The target is an N-acetyltransferase from Alteromonadales.

Target sequence: MSEFEWQLLADRPETIPQVALWYFREWCEESGRYRLEEVQQNVAKSVERTQAPLILLGFQDSELACAGEFKLTEMDMYPDYEHWIGGIYVDPQHRGLGLGRQLVERLMAIAKRAGVKQLYLQTERLDGGLYSPLGFKPIHQVNNKGVDVRVMVANLER

Starting minibinder: QDYFEVYLAIARLFLREKASSPGGLSENRERFFERLYNYLKERYDKMSPENQRIFEEIKAEYERLQ

Here is the predicted structure of the unmutated complex.
């Protein structure tokens, strides 16, 4: 059987260059908004263990396969929304295995254990993508820095 | 791939925070810095001479701030 393991960025500092490169290429490179070094520094700050900010990592057979963020802030236009999921990335060689869904589910569980009642995200998938089946509901459609996004919320209270 | 320059830059970032903060680093950031520092220390011989010099500066500053 293949082995899959979840770990925190705080425990795996050697992963920072790869996570930052994923985030840079996916969200920063073409816009020119951030340099790679800035992304590296921001990723390195996500070293909490039970509360935001942290990064959750998935490893398949000891190979880094995915990353996702639990953050305090995300969008300047919604400063009153605190606690967000962001940076959900699955390495292309590991896609099609449900890792994106599992990553979000685990980040939601972490947020719930941290006492978060309302967990937010933004997605370029205006239909809600993988987040709708996980209990995220749409609340806004806005243009954020030139990109149309859906802002969604999950209620983590039971 | 040689990521030592990245790791050294991050270590310097944390040391600057430690030096500029009256209470030093938070517990989690101190623990993370120590992990990164030990990772670099264990791989000292794999660094270029320039990166080794940078690590020695980090080590000296870290020891000074203790």
């Amino acid at each position: 059987m293949s082995e899959f393991e979840w770990q925190l960025l705080a425990d795996r500092p050697e992963t920072i260059p790869q996570v930052a490169l994923w985030y840079f290429r996916e969200w920063c490179e073409e816009s020119g908004r951030y340099r790679l070094e800035e992304v590296q520094q921001n990723v390195a700050k996500s070293v909490e263990r039970t509360q935001a900010p942290l990064i959750l990592l998935g490893f398949q057979d000891s190979e880094l396969a995915c990353a996702g963020e639990f953050k305090l802030t995300e969008m300047d236009m919604y400063p009153d929304y605190e606690h967000w999921i962001g940076g959900i990335y699955v390495d292309p060689q590991h896609r099609g295995l449900g890792l994106g869904r599992q990553l979000v589910e685990r980040l939601m569980a972490i947020a719930k254990r941290a006492g978060v009642k309302q967990l937010y995200l933004q997605t370029e998938r205006l239909d809600g993508g993988l987040y709708s089946p996980l209990g995220f509901k749409p609340i806004h459609q806005v243009n954020n820095k030139g990109v149309d996004v859906r802002v969604m919320v999950a209620n983590l209270e039971r | 791939q040689d990521y030592f320059e990245v790791y050294l830059a991050i270590a310097r970032l944390f040391l600057r925070e430690k030096a500029s903060s009256p209470g030093g680093l938070s517990e989690n950031r101190e623990r993370f810095f120590e992990r990164l520092y030990n990772y670099l220390k264990e791989r000292y011989d794999k660094m270029s001479p320039e990166n080794q010099r940078i690590f020695e500066e980090i080590k000296a500053e870290y020891e000074r701030l203790q």

Every structure and every change in binding described here comes from computation, not measurement.

Q: The starting design is the first template, the best design so far, on which edits are made. What does F32→Y do in its second helix?

A: Predicted binding is far weaker. F32 nestles among the target's A10, P13, I16 and V47, whereas the tyrosine candidate cannot be placed reliably. Tyrosine adds only a hydroxyl, which suggests that this nonpolar patch lacks either room or a hydrogen-bond partner for it.

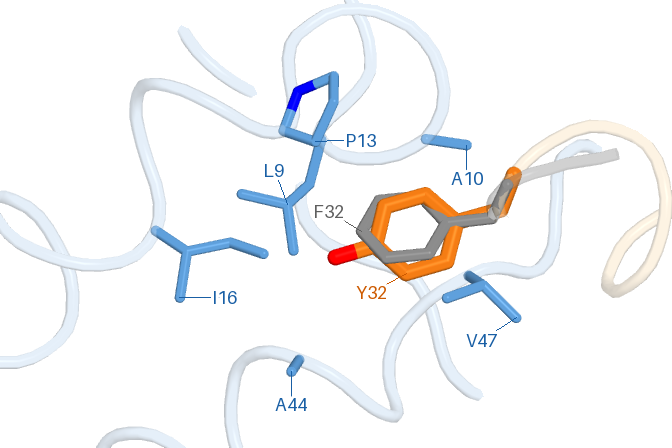
F32→Y, with the old side chain gray, the new one orange, and target residues including A10, P13, I16 and V47 blue. Dashes in these pictures mark polar contacts in a single prediction; the text follows the consensus of the predictions, so the two can differ.

Q: How does a candidate fare with L13→S and F14→W in helix 1 and R35→W in helix 2?

A: It underperforms in silico. S13 keeps leucine's contact with target Q41, but W14 loses target A44. W35 still touches target P13 but cannot form arginine's salt bridge to target D11. The binder shifts, its F32 trading target A10 for A44 and its I10 leaving target I16. The lost charge pair may contribute, though no edit is isolated.

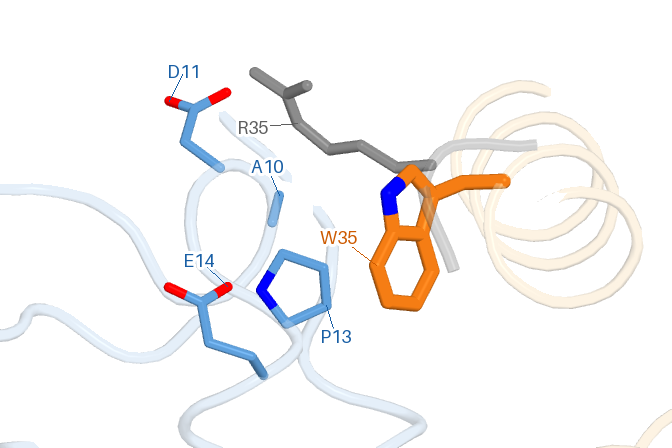
R35→W beside target D11 and P13.

Q: What follows from F32→A alone?

A: Predicted binding is reduced. Alanine reaches only target V47, giving up A10, P13 and I16, and a new contact between binder R29 and target V47 does not compensate. A methyl group is probably too small to cover the surface that the ring buried.

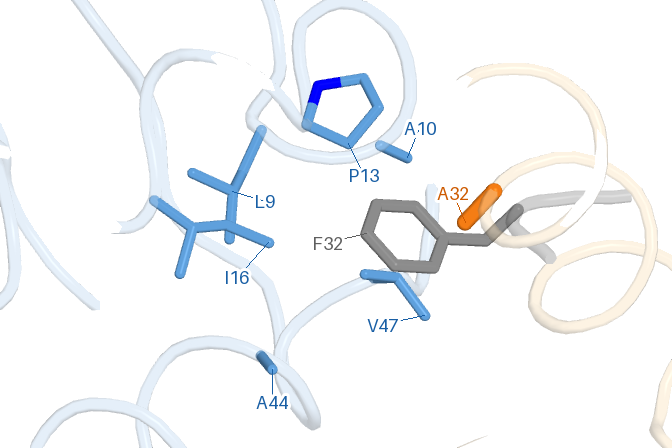
F32→A among target A10, P13, I16 and V47.

Q: What if F32→A is combined with R35→A and, in helix 1, Y3→F?

A: Predicted binding is much weaker than the template's, and the model finds no dependable placement. In the template, Y3 rests on target P17. Shortening both F32 and R35 removes the ring's packing and the charge that pairs with target D11, a plausible cause, but the part played by each edit is unknown.

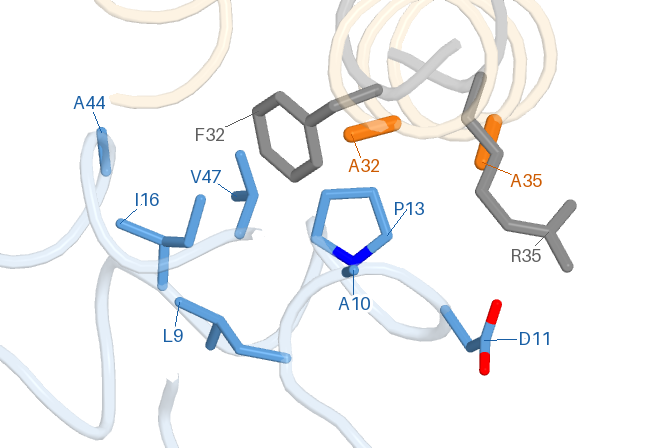
F32→A and R35→A near target D11, P13, I16 and V47.

Q: How do V6→E and F14→R in helix 1 work alongside F32→M?

A: They are predicted to destabilize the complex severely, leaving its arrangement uncertain. V6 lies against target P17 and Q40 in the template, and F14 against target A44. Putting charges at these packing sites while replacing the flat F32 ring with a flexible chain may disrupt both helices' fit.

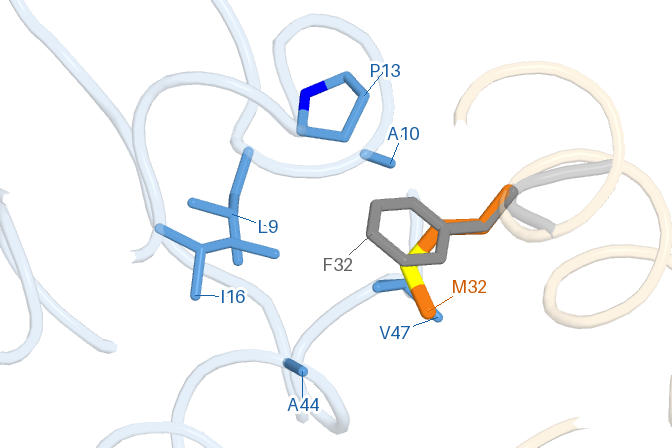
F32→M, laid onto the template's pose, near target A10, P13, I16 and V47.

Q: What happens with F14→H, F32→L and Y39→F?

A: This candidate underperforms badly in silico, with no trustworthy pose to inspect. Histidine is more polar than the ring that met target A44, leucine is smaller than F32, and helix 2's Y39, which lay against target E14, loses its hydroxyl. Any of these modest changes could contribute.

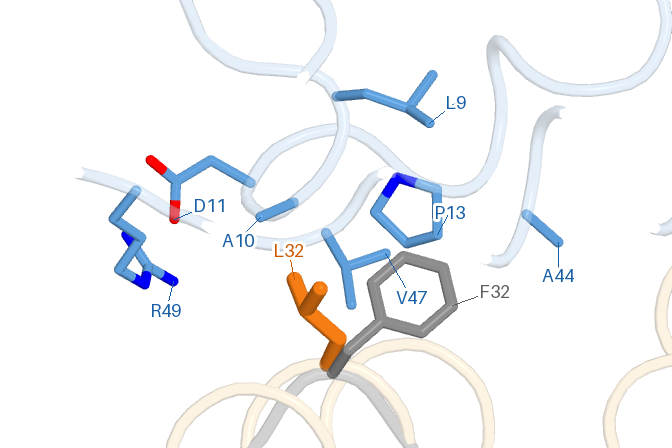
F32→L, laid onto the template's pose, near target A10, P13 and V47.

Q: What is the effect of Y7→F in helix 1 with N28→R and Y39→E in helix 2?

A: Predicted binding is sharply reduced, and no clear binding mode emerges. In the template, Y7 hydrogen-bonds to the backbone of target E14, and N28 to target E48. The edits replace both bonding groups and put a negative charge where Y39 met target E14, so repulsion may compound the loss.

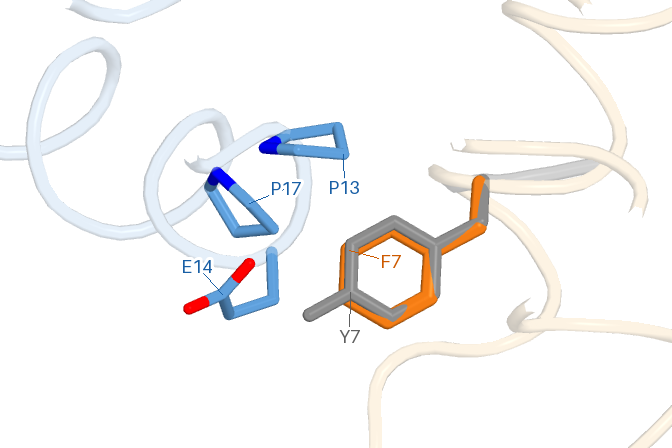
Y7→F, laid onto the template's pose, beside target P13, E14 and P17.

Q: How does the single edit V6→Y fare?

A: Predicted binding is far weaker. Valine fits against target P17 and Q40, but with tyrosine the binder has no reliable position. The large ring probably crowds a spot where helix 1 runs close to the target.

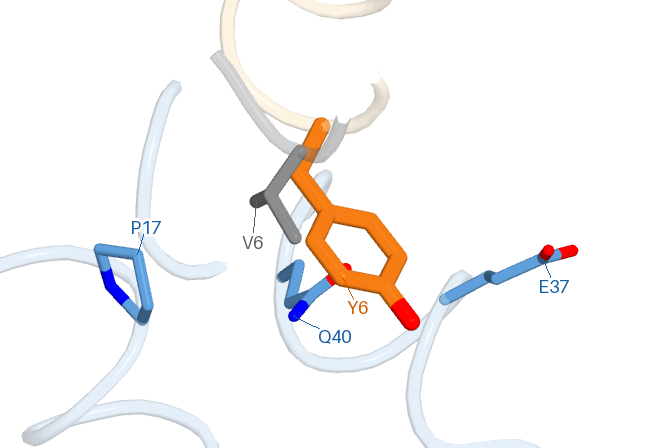
V6→Y near target P17, E37 and Q40.

Q: What do V6→T, Y7→M and L13→F do together in helix 1?

A: Predicted binding is stronger, and this candidate becomes the template. T6, similar to valine in shape, keeps target P17 and Q40. M7 gives up tyrosine's backbone hydrogen bond yet still lies against target E14 and P17. F13 retains target Q41 and also reaches K45, whose long side chain can support a ring. Better packing may outweigh the lost bond, but no single edit can take the credit.

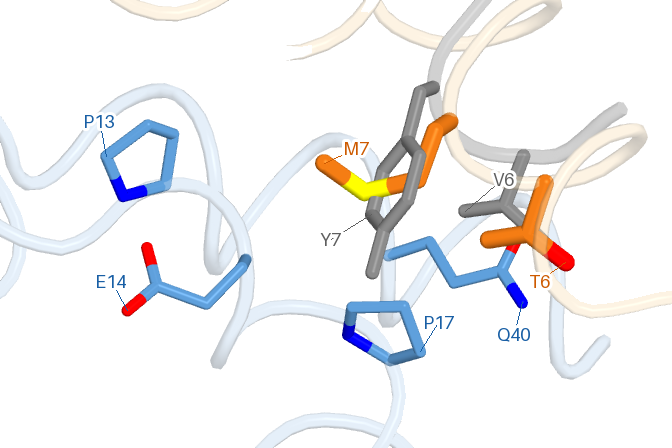
Y7→M and V6→T with target P13, E14, P17 and Q40.

Q: On this template, what does R31→V do in helix 2?

A: It is predicted to destabilize the complex. R31 sits near target R49, another positive charge, while valine makes no lasting contact. Removing a likely repulsion would be expected to help, so the contacts do not explain this result.

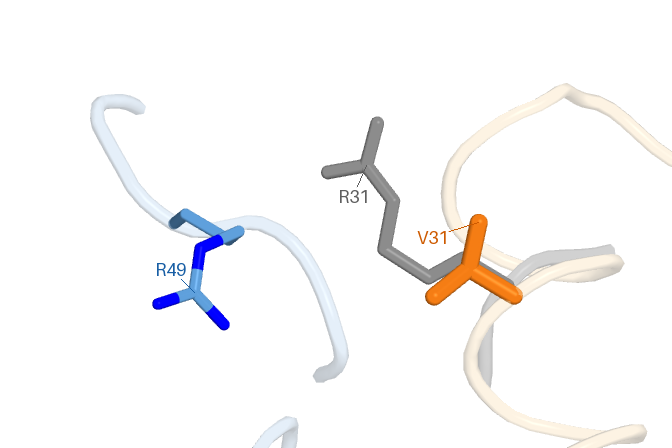
R31→V near target R49.

Q: How does Y39→M compare with the template?

A: It underperforms in silico. Methionine still touches target E14, but its neighbors adjust: binder M7 moves from target E14 to P13, and binder Y3 picks up target E14. A flexible chain may support this area less well than tyrosine does.

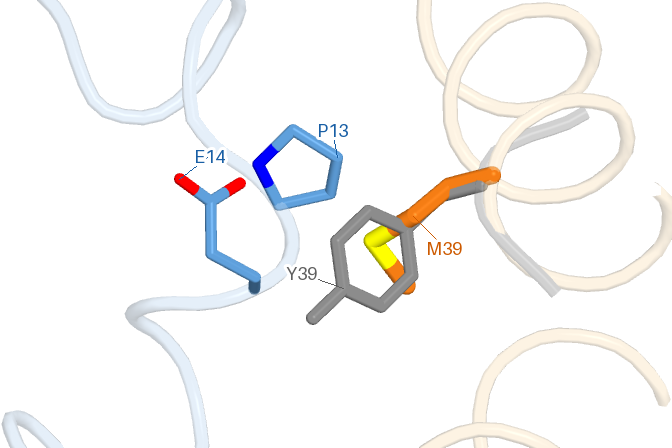
Y39→M beside target P13 and E14.

Q: What does Y3→F do on its own?

A: Predicted binding is improved, and the edit is carried into the template. F3 keeps tyrosine's contact with target P17 and adds E14, while binder M7 gains target P13. Without its hydroxyl, the ring seems to settle more snugly. The same edit appeared in the poor candidate with F32→A and R35→A, showing how a combination can hide a useful change.

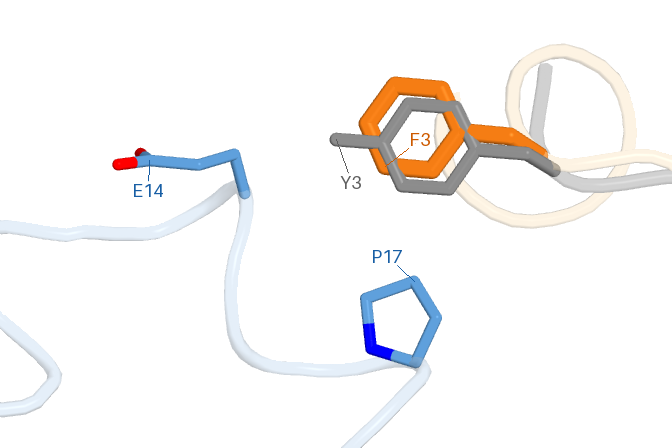
Y3→F beside target E14 and P17.

Q: What is the result of R31→W?

A: Predicted binding is weaker. Like valine, tryptophan removes the charge near target R49 and forms no stable contact. With both a small and a large hydrophobic residue falling short, arginine may help indirectly, perhaps by suiting an exposed helix position.

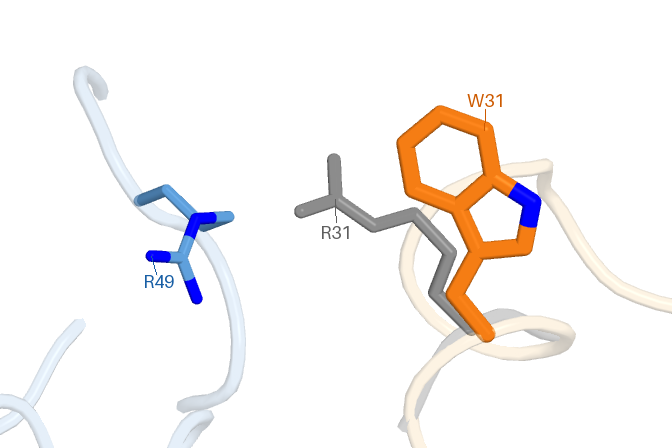
R31→W near target R49.

Q: What about R29→K, also in helix 2?

A: Predicted binding is greatly reduced. R29 only grazes target K45 and V47, whereas K29, in a different binding pose, hydrogen-bonds to target T50 and its backbone and rests against T50 and L72. Those bonds belong to another arrangement, so they do not simply add to the template's interface. Why so mild an edit moves the binder is unclear.

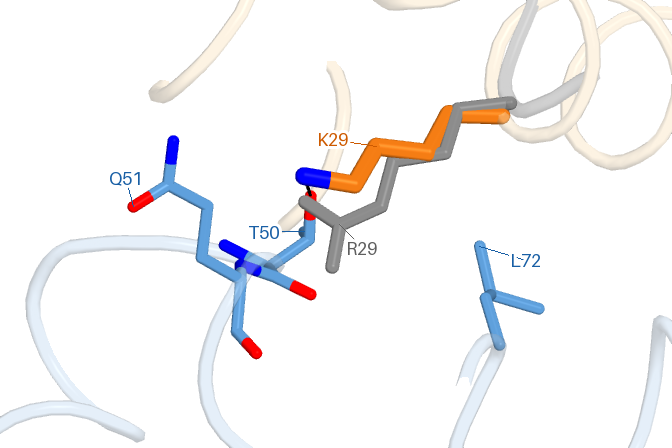
R29→K, with the old binder laid onto the new pose, near target T50, Q51 and L72.

Q: How does a candidate with F3→A, Y39→F and the loop edit S26→N perform?

A: It underperforms the template in silico. A3 keeps target P17 but loses E14, and binder M7 leaves target P13, undoing the contacts gained with Y3→F. F39 still meets target E14, and N26 merely brushes target E48. Gains elsewhere, including a hydrogen bond from binder T6 to target Q40, do not compensate. The missing ring is a plausible cause, though it is not tested alone.

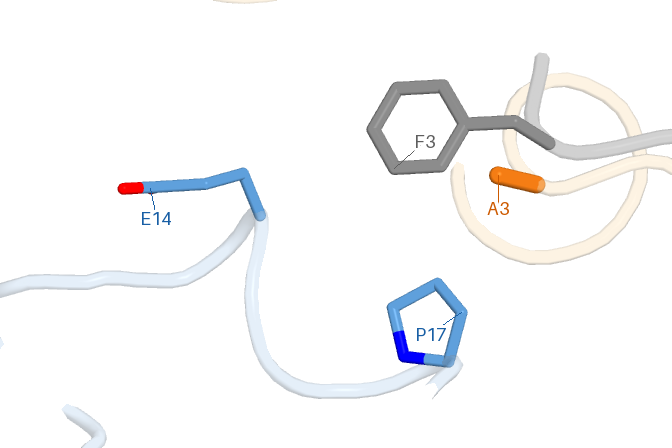
F3→A beside target E14 and P17.

Q: What comes of F13→I, R29→Y and R31→P?

A: Predicted binding is essentially unchanged, so the template stays. I13 holds target Q41 but not K45, and neither Y29 nor P31 makes a lasting contact. Binder F3 loses target E14 and binder M7 loses target P13. Meanwhile, binder F14 and N28 gain target V47 and R49 respectively, and binder S26 hydrogen-bonds to target E48. Gains and losses may cancel, even with proline, which often disturbs helices.

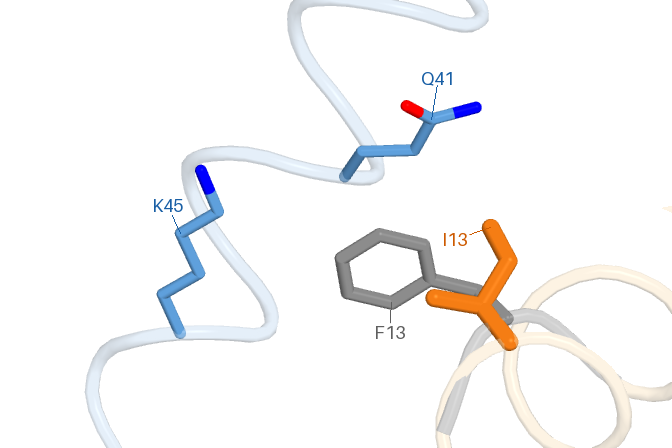
F13→I beside target Q41 and K45.

Q: What does K59→E do in helix 3?

A: Predicted binding stays about the same, and the edit is not kept. Neither lysine nor glutamate engages the target here, which probably explains why reversing the charge matters so little.

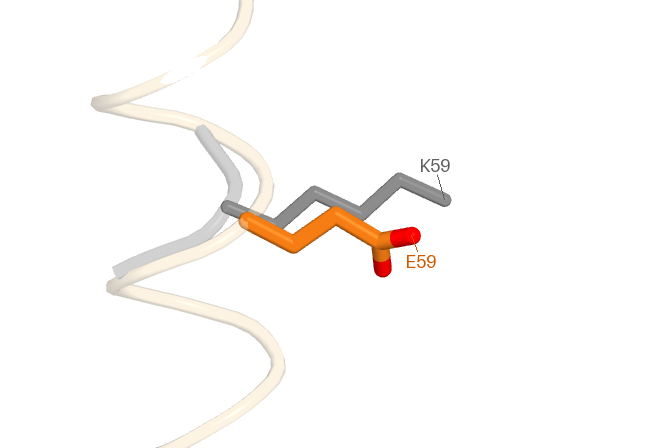
K59→E, with no target residue close enough to be drawn.

Q: How does Y39→I fare?

A: The edit is predicted to destabilize the complex. Isoleucine touches target P13 instead of E14, and new contacts from binder T6, I10 and N28 to target Q40, A44 and R49, respectively, do not offset the change. Since methionine kept target E14 and also fell short, tyrosine's shape or hydroxyl may matter more than contact alone.

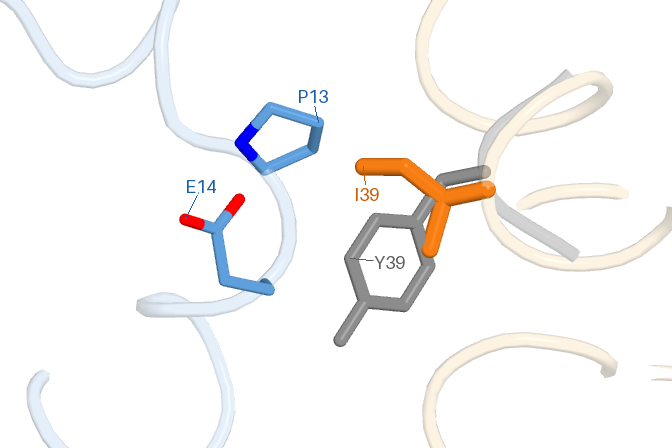
Y39→I beside target P13 and E14.

Q: What happens with F13→G, F32→M and R35→L?

A: Predicted binding is far weaker, and the binder adopts a different pose. G13 has no side chain to meet target Q41 and K45. M32 leaves the patch around target I16 for L21, W22 and R25, while L35, unable to pair with target D11, lies against target F24, R25 and E29. Together, the edits probably remove too much of what holds the binder at its original site.

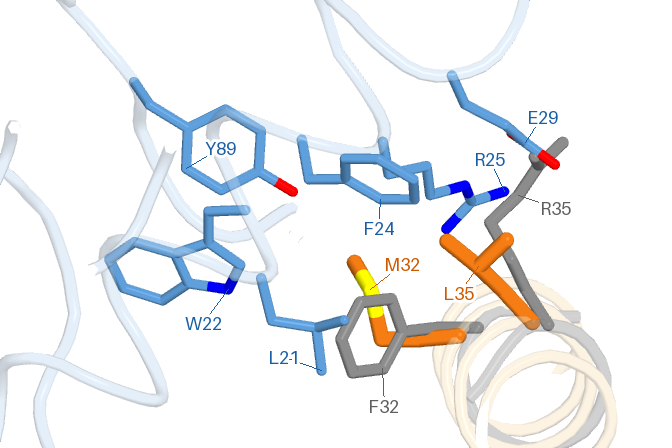
F32→M and R35→L, with the old binder laid onto the new pose, near target L21, W22, F24, R25 and E29.

The best design overall carries Y3→F, V6→T, Y7→M and L13→F. Its predicted binding is far stronger than the starting design's, and its interface is modelled with confidence.

Final sequence: QDFFETMLAIARFFLREKASSPGGLSENRERFFERLYNYLKERYDKMSPENQRIFEEIKAEYERLQ

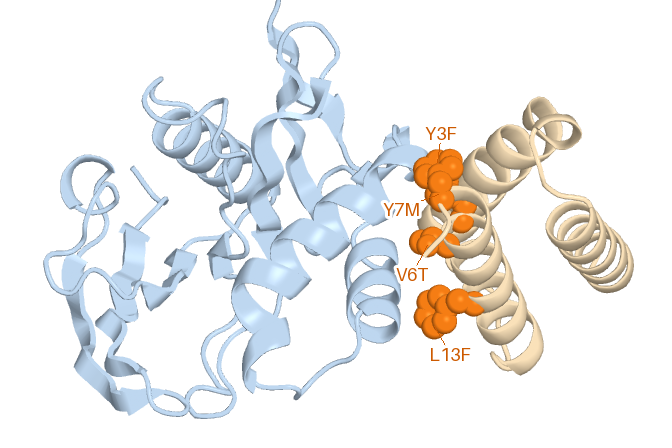
The whole final complex, with the target pale blue, the binder pale orange and the side chains that differ from the start as orange spheres.

Against this target, the predictions favor two helices making mostly nonpolar contacts. On binder helix 1, they favor phenylalanine at position 3, over target E14 and P17, and a compact residue at 6, against target P17 and Q40. T6, M7 and F13 are supported as a set, with M7 spanning target P13, E14 and P17 and F13 reaching target Q41 and K45. Binder I10 and F14 complete this face at target I16 and A44.

On helix 2, the predictions favor keeping F32 on target A10, P13, I16 and V47, Y39 against target E14, and, for less clear reasons, R29 and R31. The best design also retains R35's salt bridge to target D11 and N28's hydrogen bond to target E48, though neither residue is edited alone. The predictions argue against adding a hydroxyl to F32 or shrinking it, placing a bulky ring at binder position 6, or swapping Y39 for a non-aromatic side chain.